A binder to large ribosomal subunit protein uL13 from the Parcubacteria group has to cover a chemically mixed site, where methionine, leucine and phenylalanine side chains lie among basic residues and polar loops. The problem is to bury the nonpolar surface without leaving polar groups short of partners.

Target sequence: MTMARIIHTIDAADKIAGRLASQIAVLLQGKHKPSYQPNIDGGDAVHIENAGKMRFSGKKLEKKVYHRFTGYPGGIRTTRLSELFENRPEHVLRMMVQNMLPKNKLRNGMLKRLSFVKDKK

Starting binder, a minibinder of 63 residues: DKQEIKDDYVEISVITMLMFERLIELYKNGKVSDEEAIILIEQIIEFAKENFDDLIEEIKKLQ

In silico complex, binder last:
Amino acid sequence: MTMARIIHTIDAADKIAGRLASQIAVLLQGKHKPSYQPNIDGGDAVHIENAGKMRFSGKKLEKKVYHRFTGYPGGIRTTRLSELFENRPEHVLRMMVQNMLPKNKLRNGMLKRLSFVKDKK
Amino acid sequence: DKQEIKDDYVEISVITMLMFERLIELYKNGKVSDEEAIILIEQIIEFAKENFDDLIEEIKKLQ
Repeated sequence: MTMARIIHTIDAADKIAGRLASQIAVLLQGKHKPSYQPNIDGGDAVHIENAGKMRFSGKKLEKKVYHRFTGYPGGIRTTRLSELFENRPEHVLRMMVQNMLPKNKLRNGMLKRLSFVKDKK
Repeated sequence: DKQEIKDDYVEISVITMLMFERLIELYKNGKVSDEEAIILIEQIIEFAKENFDDLIEEIKKLQ
């Protein structure tokens, strides 16, 4: 008896990225299901909305980056360093989830069930 | 709490890795000079150190 795959649509707006990534990892693994078995990929699909509106636990982290590169008098101030910080929020979140998934043969299949939608209703 | 620290660790680590990935891409494409790459590497390391130092303080509070 196996539970069917469910699609979870999560609005990332105002969610903290690391916390959201942990939640996504649980859903992709199926750890929320009573039928969970670590050797069987019985996890769900996750669709993320508004990834660009998610927060980081370091609001300080984002502000530290901005302050460091725009407020240094007489130091090296380059738009290139801000370009390094200008994230692809979907990629950031995917990488965080990848780091929270078990390192096994099932990981890539789990990650493929993570998708991002642009302003869809 | 311990889960929040783990989440923060992953955030800092992933952002740092992505900054290095981006720098390597720009360097390979000739868009960053040798001198600029050294400066950027040092700044990424300093950024990571500041954030990990904050994390270490949070861990000490849990003792």

All structures and outcomes here are computed, and none has been tested by experiment. Edits are made to the binder, and each is compared with the parent sequence, meaning the best design up to that point.

Step 1 makes the edit E11N, and predicted affinity falls. In the first helix of the binder, E11 hydrogen-bonds to target S57 and to the backbone of G18 and S57, while packing against target F56 and M96. The asparagine variant cannot be placed with confidence. Being shorter and neutral, its side chain is probably a poor substitute for the carboxylate at these loop and backbone groups.

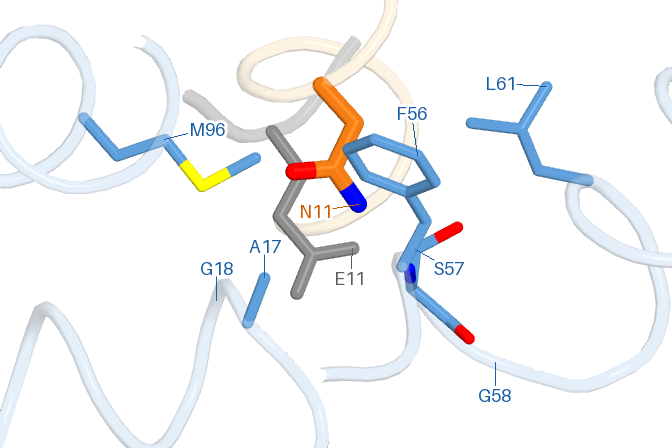
E11N near target G18, F56, S57 and M96, with the old side chain in gray, the new one in orange and target residues in blue. Throughout, dashed lines are the polar contacts of just the one model drawn; a bond that most other predictions lack is treated as absent in the text.

The edit in step 2, E11I, is inferior by the score. Isoleucine might suit target F56 and M96, but its side chain forms no hydrogen bonds, and the modelled binding mode is again unreliable. Nonpolar character alone does not appear to replace what glutamate provides.

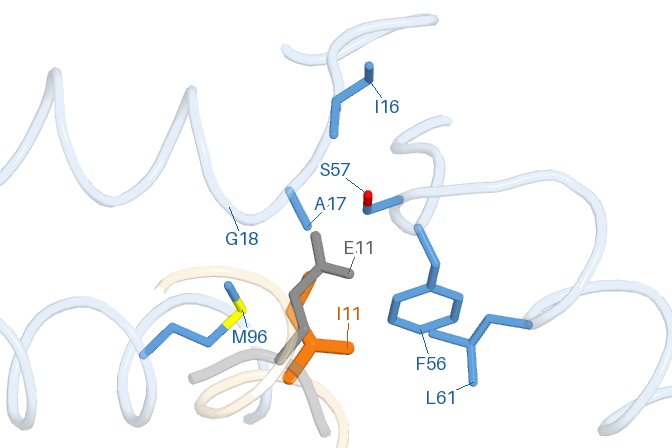
E11I with target G18, F56, S57 and M96.

In step 3, E36F is favored by the calculation. This position in the second helix gives up a salt bridge with target R80, and the new ring lies against target R68, whose long, flat-ended side chain is a reasonable partner for an aromatic group. The binder also shifts: its Q3 gains a hydrogen bond to target S22 and its E4 backbone gains one to target R19, while its K31 backbone releases target R80. The benefit may owe as much to this repositioning as to the ring. E36F is carried forward.

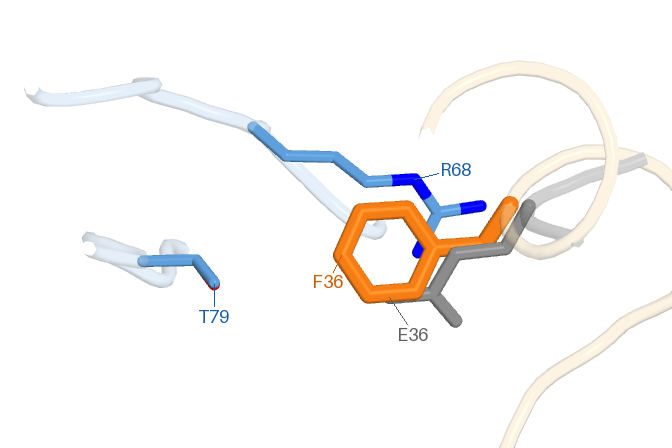
E36F with target R68 and T79, the old binder overlaid on the new pose.

With S13K in step 4, predicted affinity rises sharply. Serine at this first-helix position has no persistent contact, whereas lysine is long enough to hydrogen-bond to target N99. The pose moves again, with binder D7 exchanging a hydrogen bond to target S22 for a salt bridge to R19, binder V14 meeting target N99 and binder I15 meeting target V65. The added bond and the reseated helix plausibly act together. The parent sequence now contains E36F and S13K.

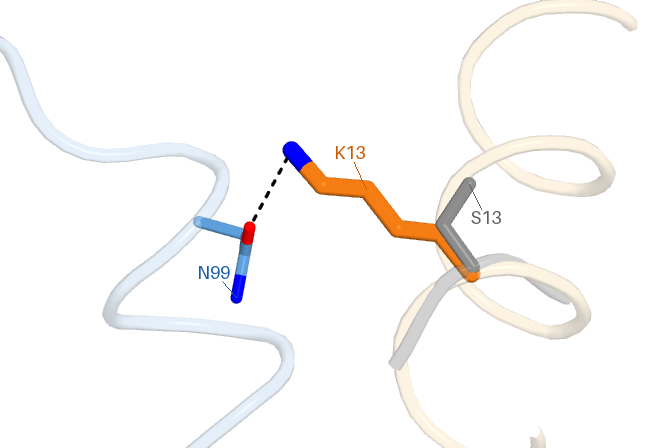
S13K with target N99.

Step 5 applies E11I to this parent sequence, giving a much poorer predicted binder. The glutamate's hydrogen bonds to target G18 and S57 are forfeited, and no dependable pose emerges. The gains at positions 13 and 36 evidently do not make it dispensable.

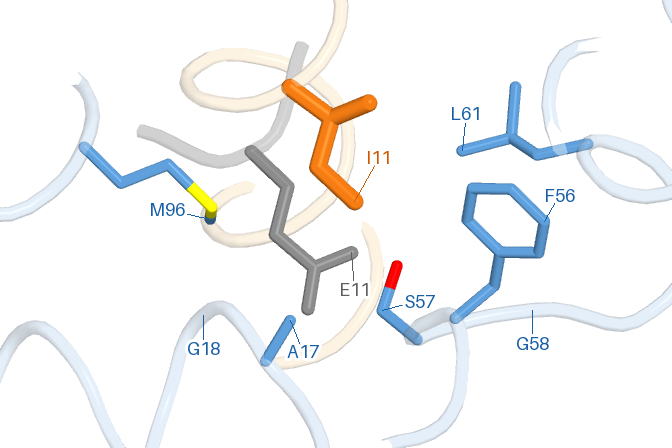
E11I with target G18, F56, S57, L61 and M96.

I12L, in step 6, is disfavored by the calculation. Binder I12 only grazes target L61, and leucine makes no lasting contact. Nearby, the salt bridge to target R19 passes from binder D7 to E4, and binder V14 leaves target N99. So marginal a direct contact hardly explains the result, although the altered branching may change how the first helix sits.

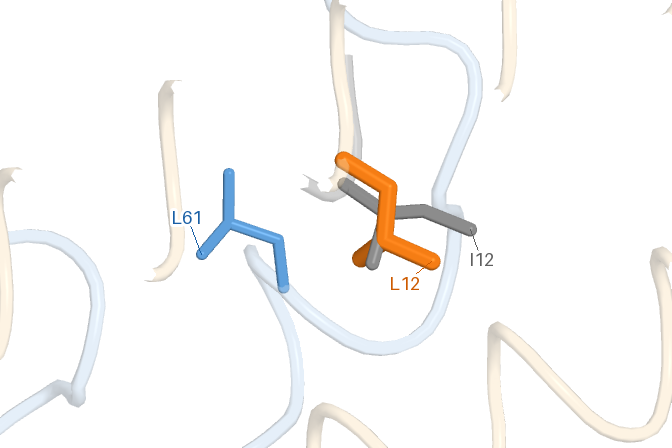
I12L with target L61.

Predicted affinity falls steeply with E11K in step 7. Lysine has the reach of glutamate, but it reverses the charge and donates hydrogen bonds where the carboxylate accepts them. The complex cannot be modelled with confidence, suggesting that the pocket formed by target G18 and S57 calls for an acceptor as well as length.

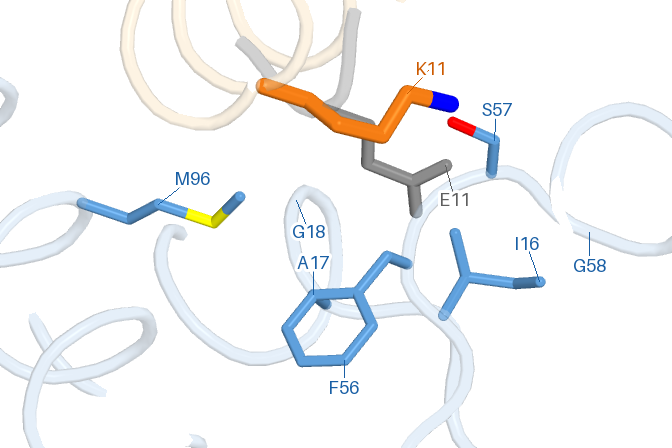
E11K with target G18, F56, S57, G58 and M96.

Step 8 tests E11L, which is far inferior by the score. Leucine does find a place among target F56, L61 and M96, but the hydrogen bonds to G18 and S57 disappear, and binder Q3 and E4 lose their hold on target S22 and R19. New salt bridges, from binder E50 to target R68 and from binder D54 to target K64, fail to compensate. E11 thus seems to help secure the beginning of the first helix.

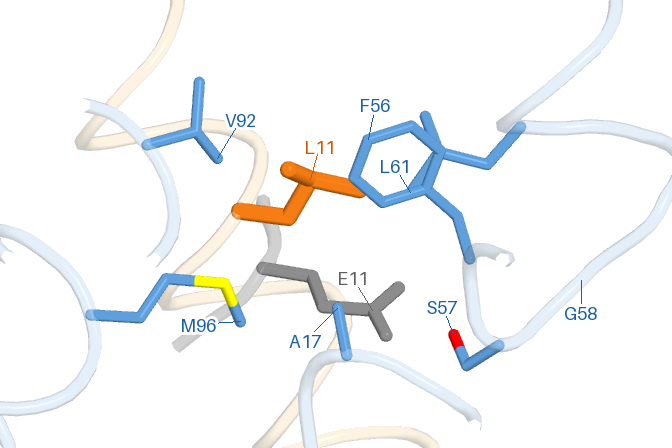
E11L with target F56, S57, L61 and M96.

The edit R22K in step 9 yields a poorer predicted binder. Arginine, late in the first helix, rests against target L84; lysine keeps that contact and also touches target E86. However, binder I15 loses target V65 and V92, and binder L18 loses target E86. Since the charge is unchanged, the broader shape of arginine may be what supports the surrounding packing.

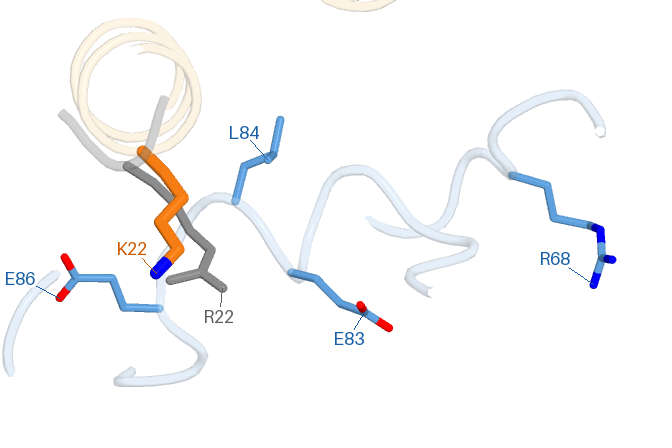
R22K with target E83, L84 and E86.

In step 10, L40N is strongly disfavored by the calculation. From the second helix, L40 joins binder M19, L23 and I44 around target L84. Asparagine contacts target F69 instead, and neighboring binder Q43 loses target L81. A polar amide probably leaves this hydrophobic cluster incomplete and is costly to remove from water.

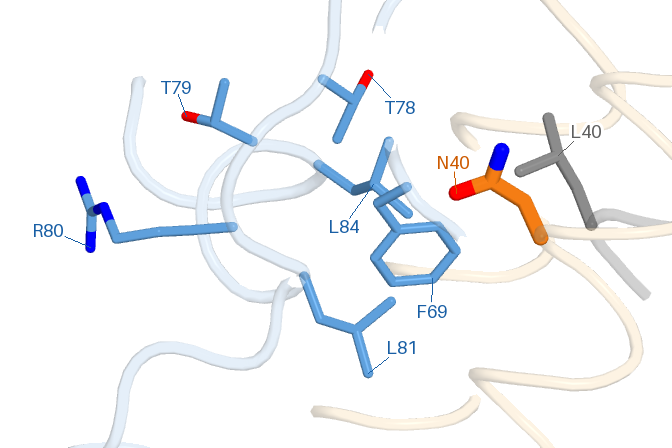
L40N with target F69, L81 and L84.

Step 11 introduces K13T, and predicted affinity falls. The hydrogen bond to target N99 is lost, and threonine, like the original serine, has no stable partner on the target. Binder D7 also returns from its salt bridge with target R19 to a hydrogen bond with S22. That both short hydroxyl residues trail lysine suggests that reach matters here, perhaps along with charge.

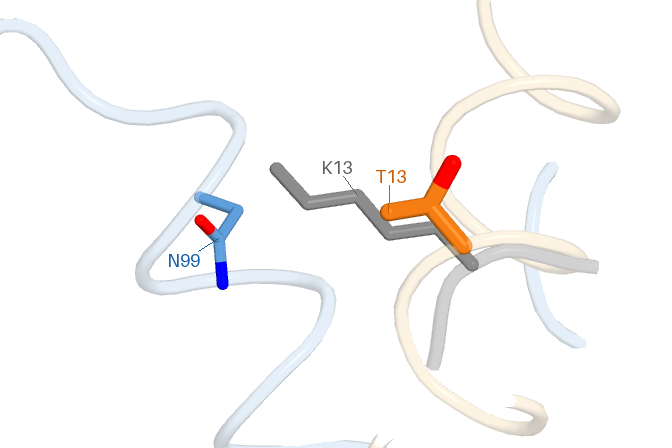
K13T with target N99.

L23Y, the edit in step 12, makes a far poorer predicted binder. Leucine packs against target L84, but tyrosine keeps no consistent contact with the target, and binder I15 comes away from target V65 and V92. The large, rigid ring probably cannot fit the space that leucine fills, and its hydroxyl finds no target partner.

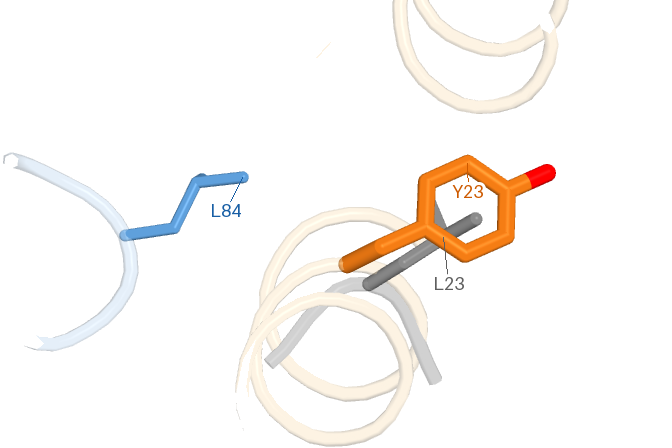
L23Y with target L84.

D7A in step 13 is markedly inferior by the score. The aspartate, early in the first helix, packs against target G18 and R19 and forms a salt bridge with the latter. Alanine still touches R19 but cannot pair with its charge, and the hydrogen bonds from binder Q3 to target S22 and from the binder E4 backbone to target R19 also vanish. The ion pair likely steadies this whole polar network.

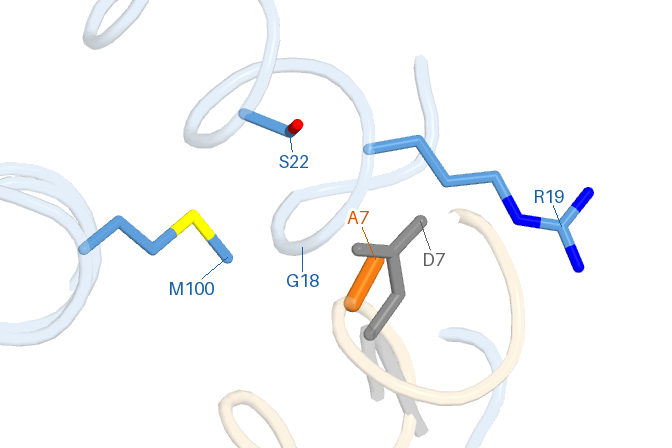
D7A with target G18, R19 and S22.

With E11Y in step 14, predicted affinity falls substantially. The ring packs against target F56, L61, V92 and M96, yet its hydroxyl reproduces none of the glutamate's hydrogen bonds. The binder shifts, and its Q3 and E4 separate from target S22 and R19. As with leucine, nonpolar packing appears to be a poor exchange for the carboxylate.

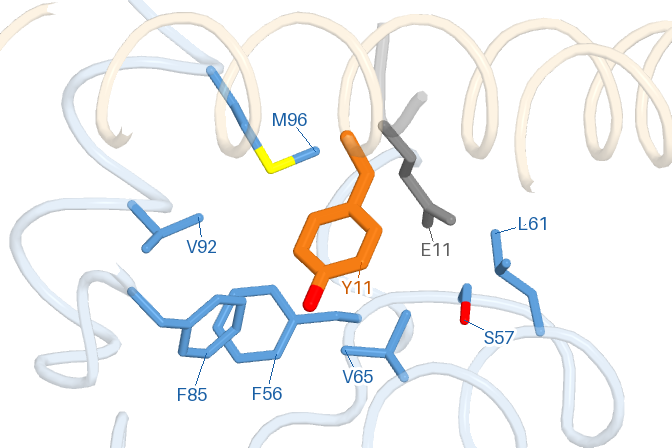
E11Y with target F56, L61, V92 and M96.

The calculation disfavors L23F in step 15. Phenylalanine only brushes target L84, against which leucine packs, while binder I15 loses target V92 and binder Q43 loses target L81. The penalty is milder than with tyrosine, consistent with a ring that fits poorly and a hydroxyl that adds a further cost.

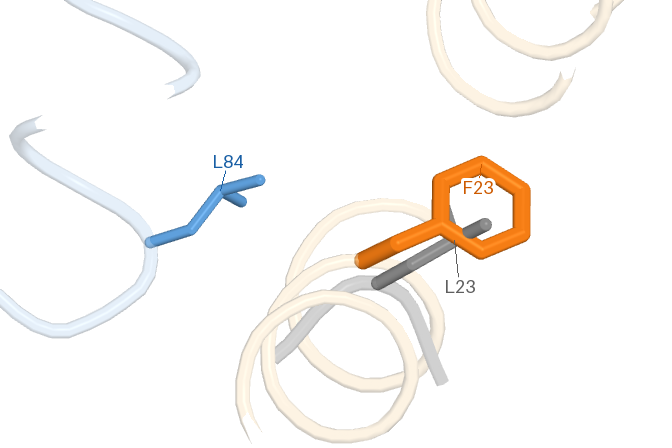
L23F with target L84.

Step 16 makes the edit L18Y, which is inferior by the score. In the first helix, leucine lies against target E86, H91 and V92. Tyrosine keeps H91 and V92, extends to target R88 and M95, and hydrogen-bonds to the target E86 backbone. However, binder I15 loses target V65 and V92, and binder M19 loses target L84. The larger residue may improve its own contacts by lifting its neighbors off the hydrophobic surface.

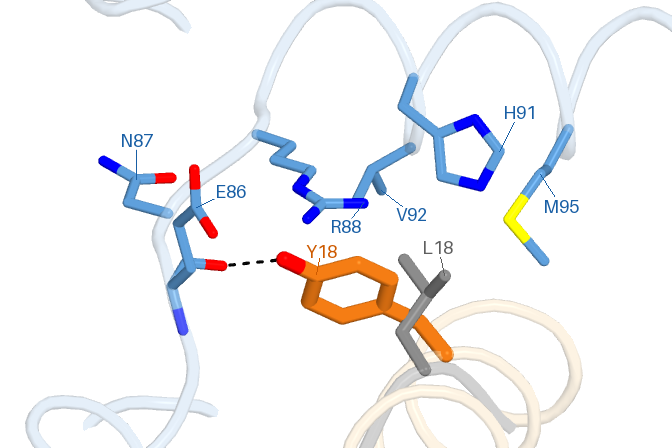
L18Y with target E86, R88, H91, V92 and M95.

The best design overall is the parent sequence from step 4, carrying S13K and E36F. It is a far better predicted binder than the start, and its interface is modelled with confidence.

Final sequence: DKQEIKDDYVEIKVITMLMFERLIELYKNGKVSDEFAIILIEQIIEFAKENFDDLIEEIKKLQ

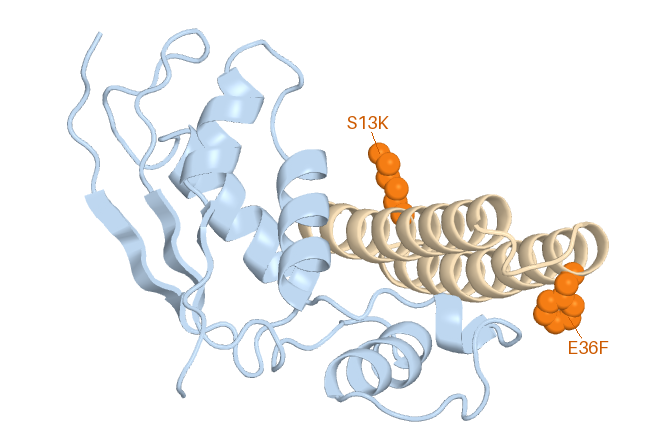
The final complex, with the target in pale blue, the binder in pale orange and side chains that differ from the start as orange spheres.

For this target, the predictions favor a first helix held by specific polar contacts: glutamate at binder position 11 for target G18 and S57, aspartate at 7 for target R19, and lysine at 13 for target N99. Binder V10, V14 and I15, which were not varied, cover the nonpolar patch around target F56, L61, M95 and M96. Leucine is preferred at binder position 18, beside target H91 and V92, and at 23 and 40, around target L84. Arginine at 22 and isoleucine at 12 outperform their close analogues. At 36, phenylalanine is favored over glutamate, although its partner varies with the pose and is target T79 in the final model.

The calculations argue against replacing E11, removing the acid at 7, putting a short hydroxyl residue at 13, placing a polar amide at 40, or introducing aromatic rings at 18 and 23. New contacts at an edited residue are not enough to raise predicted affinity when they come at the expense of these hydrogen bonds or of neighboring packing.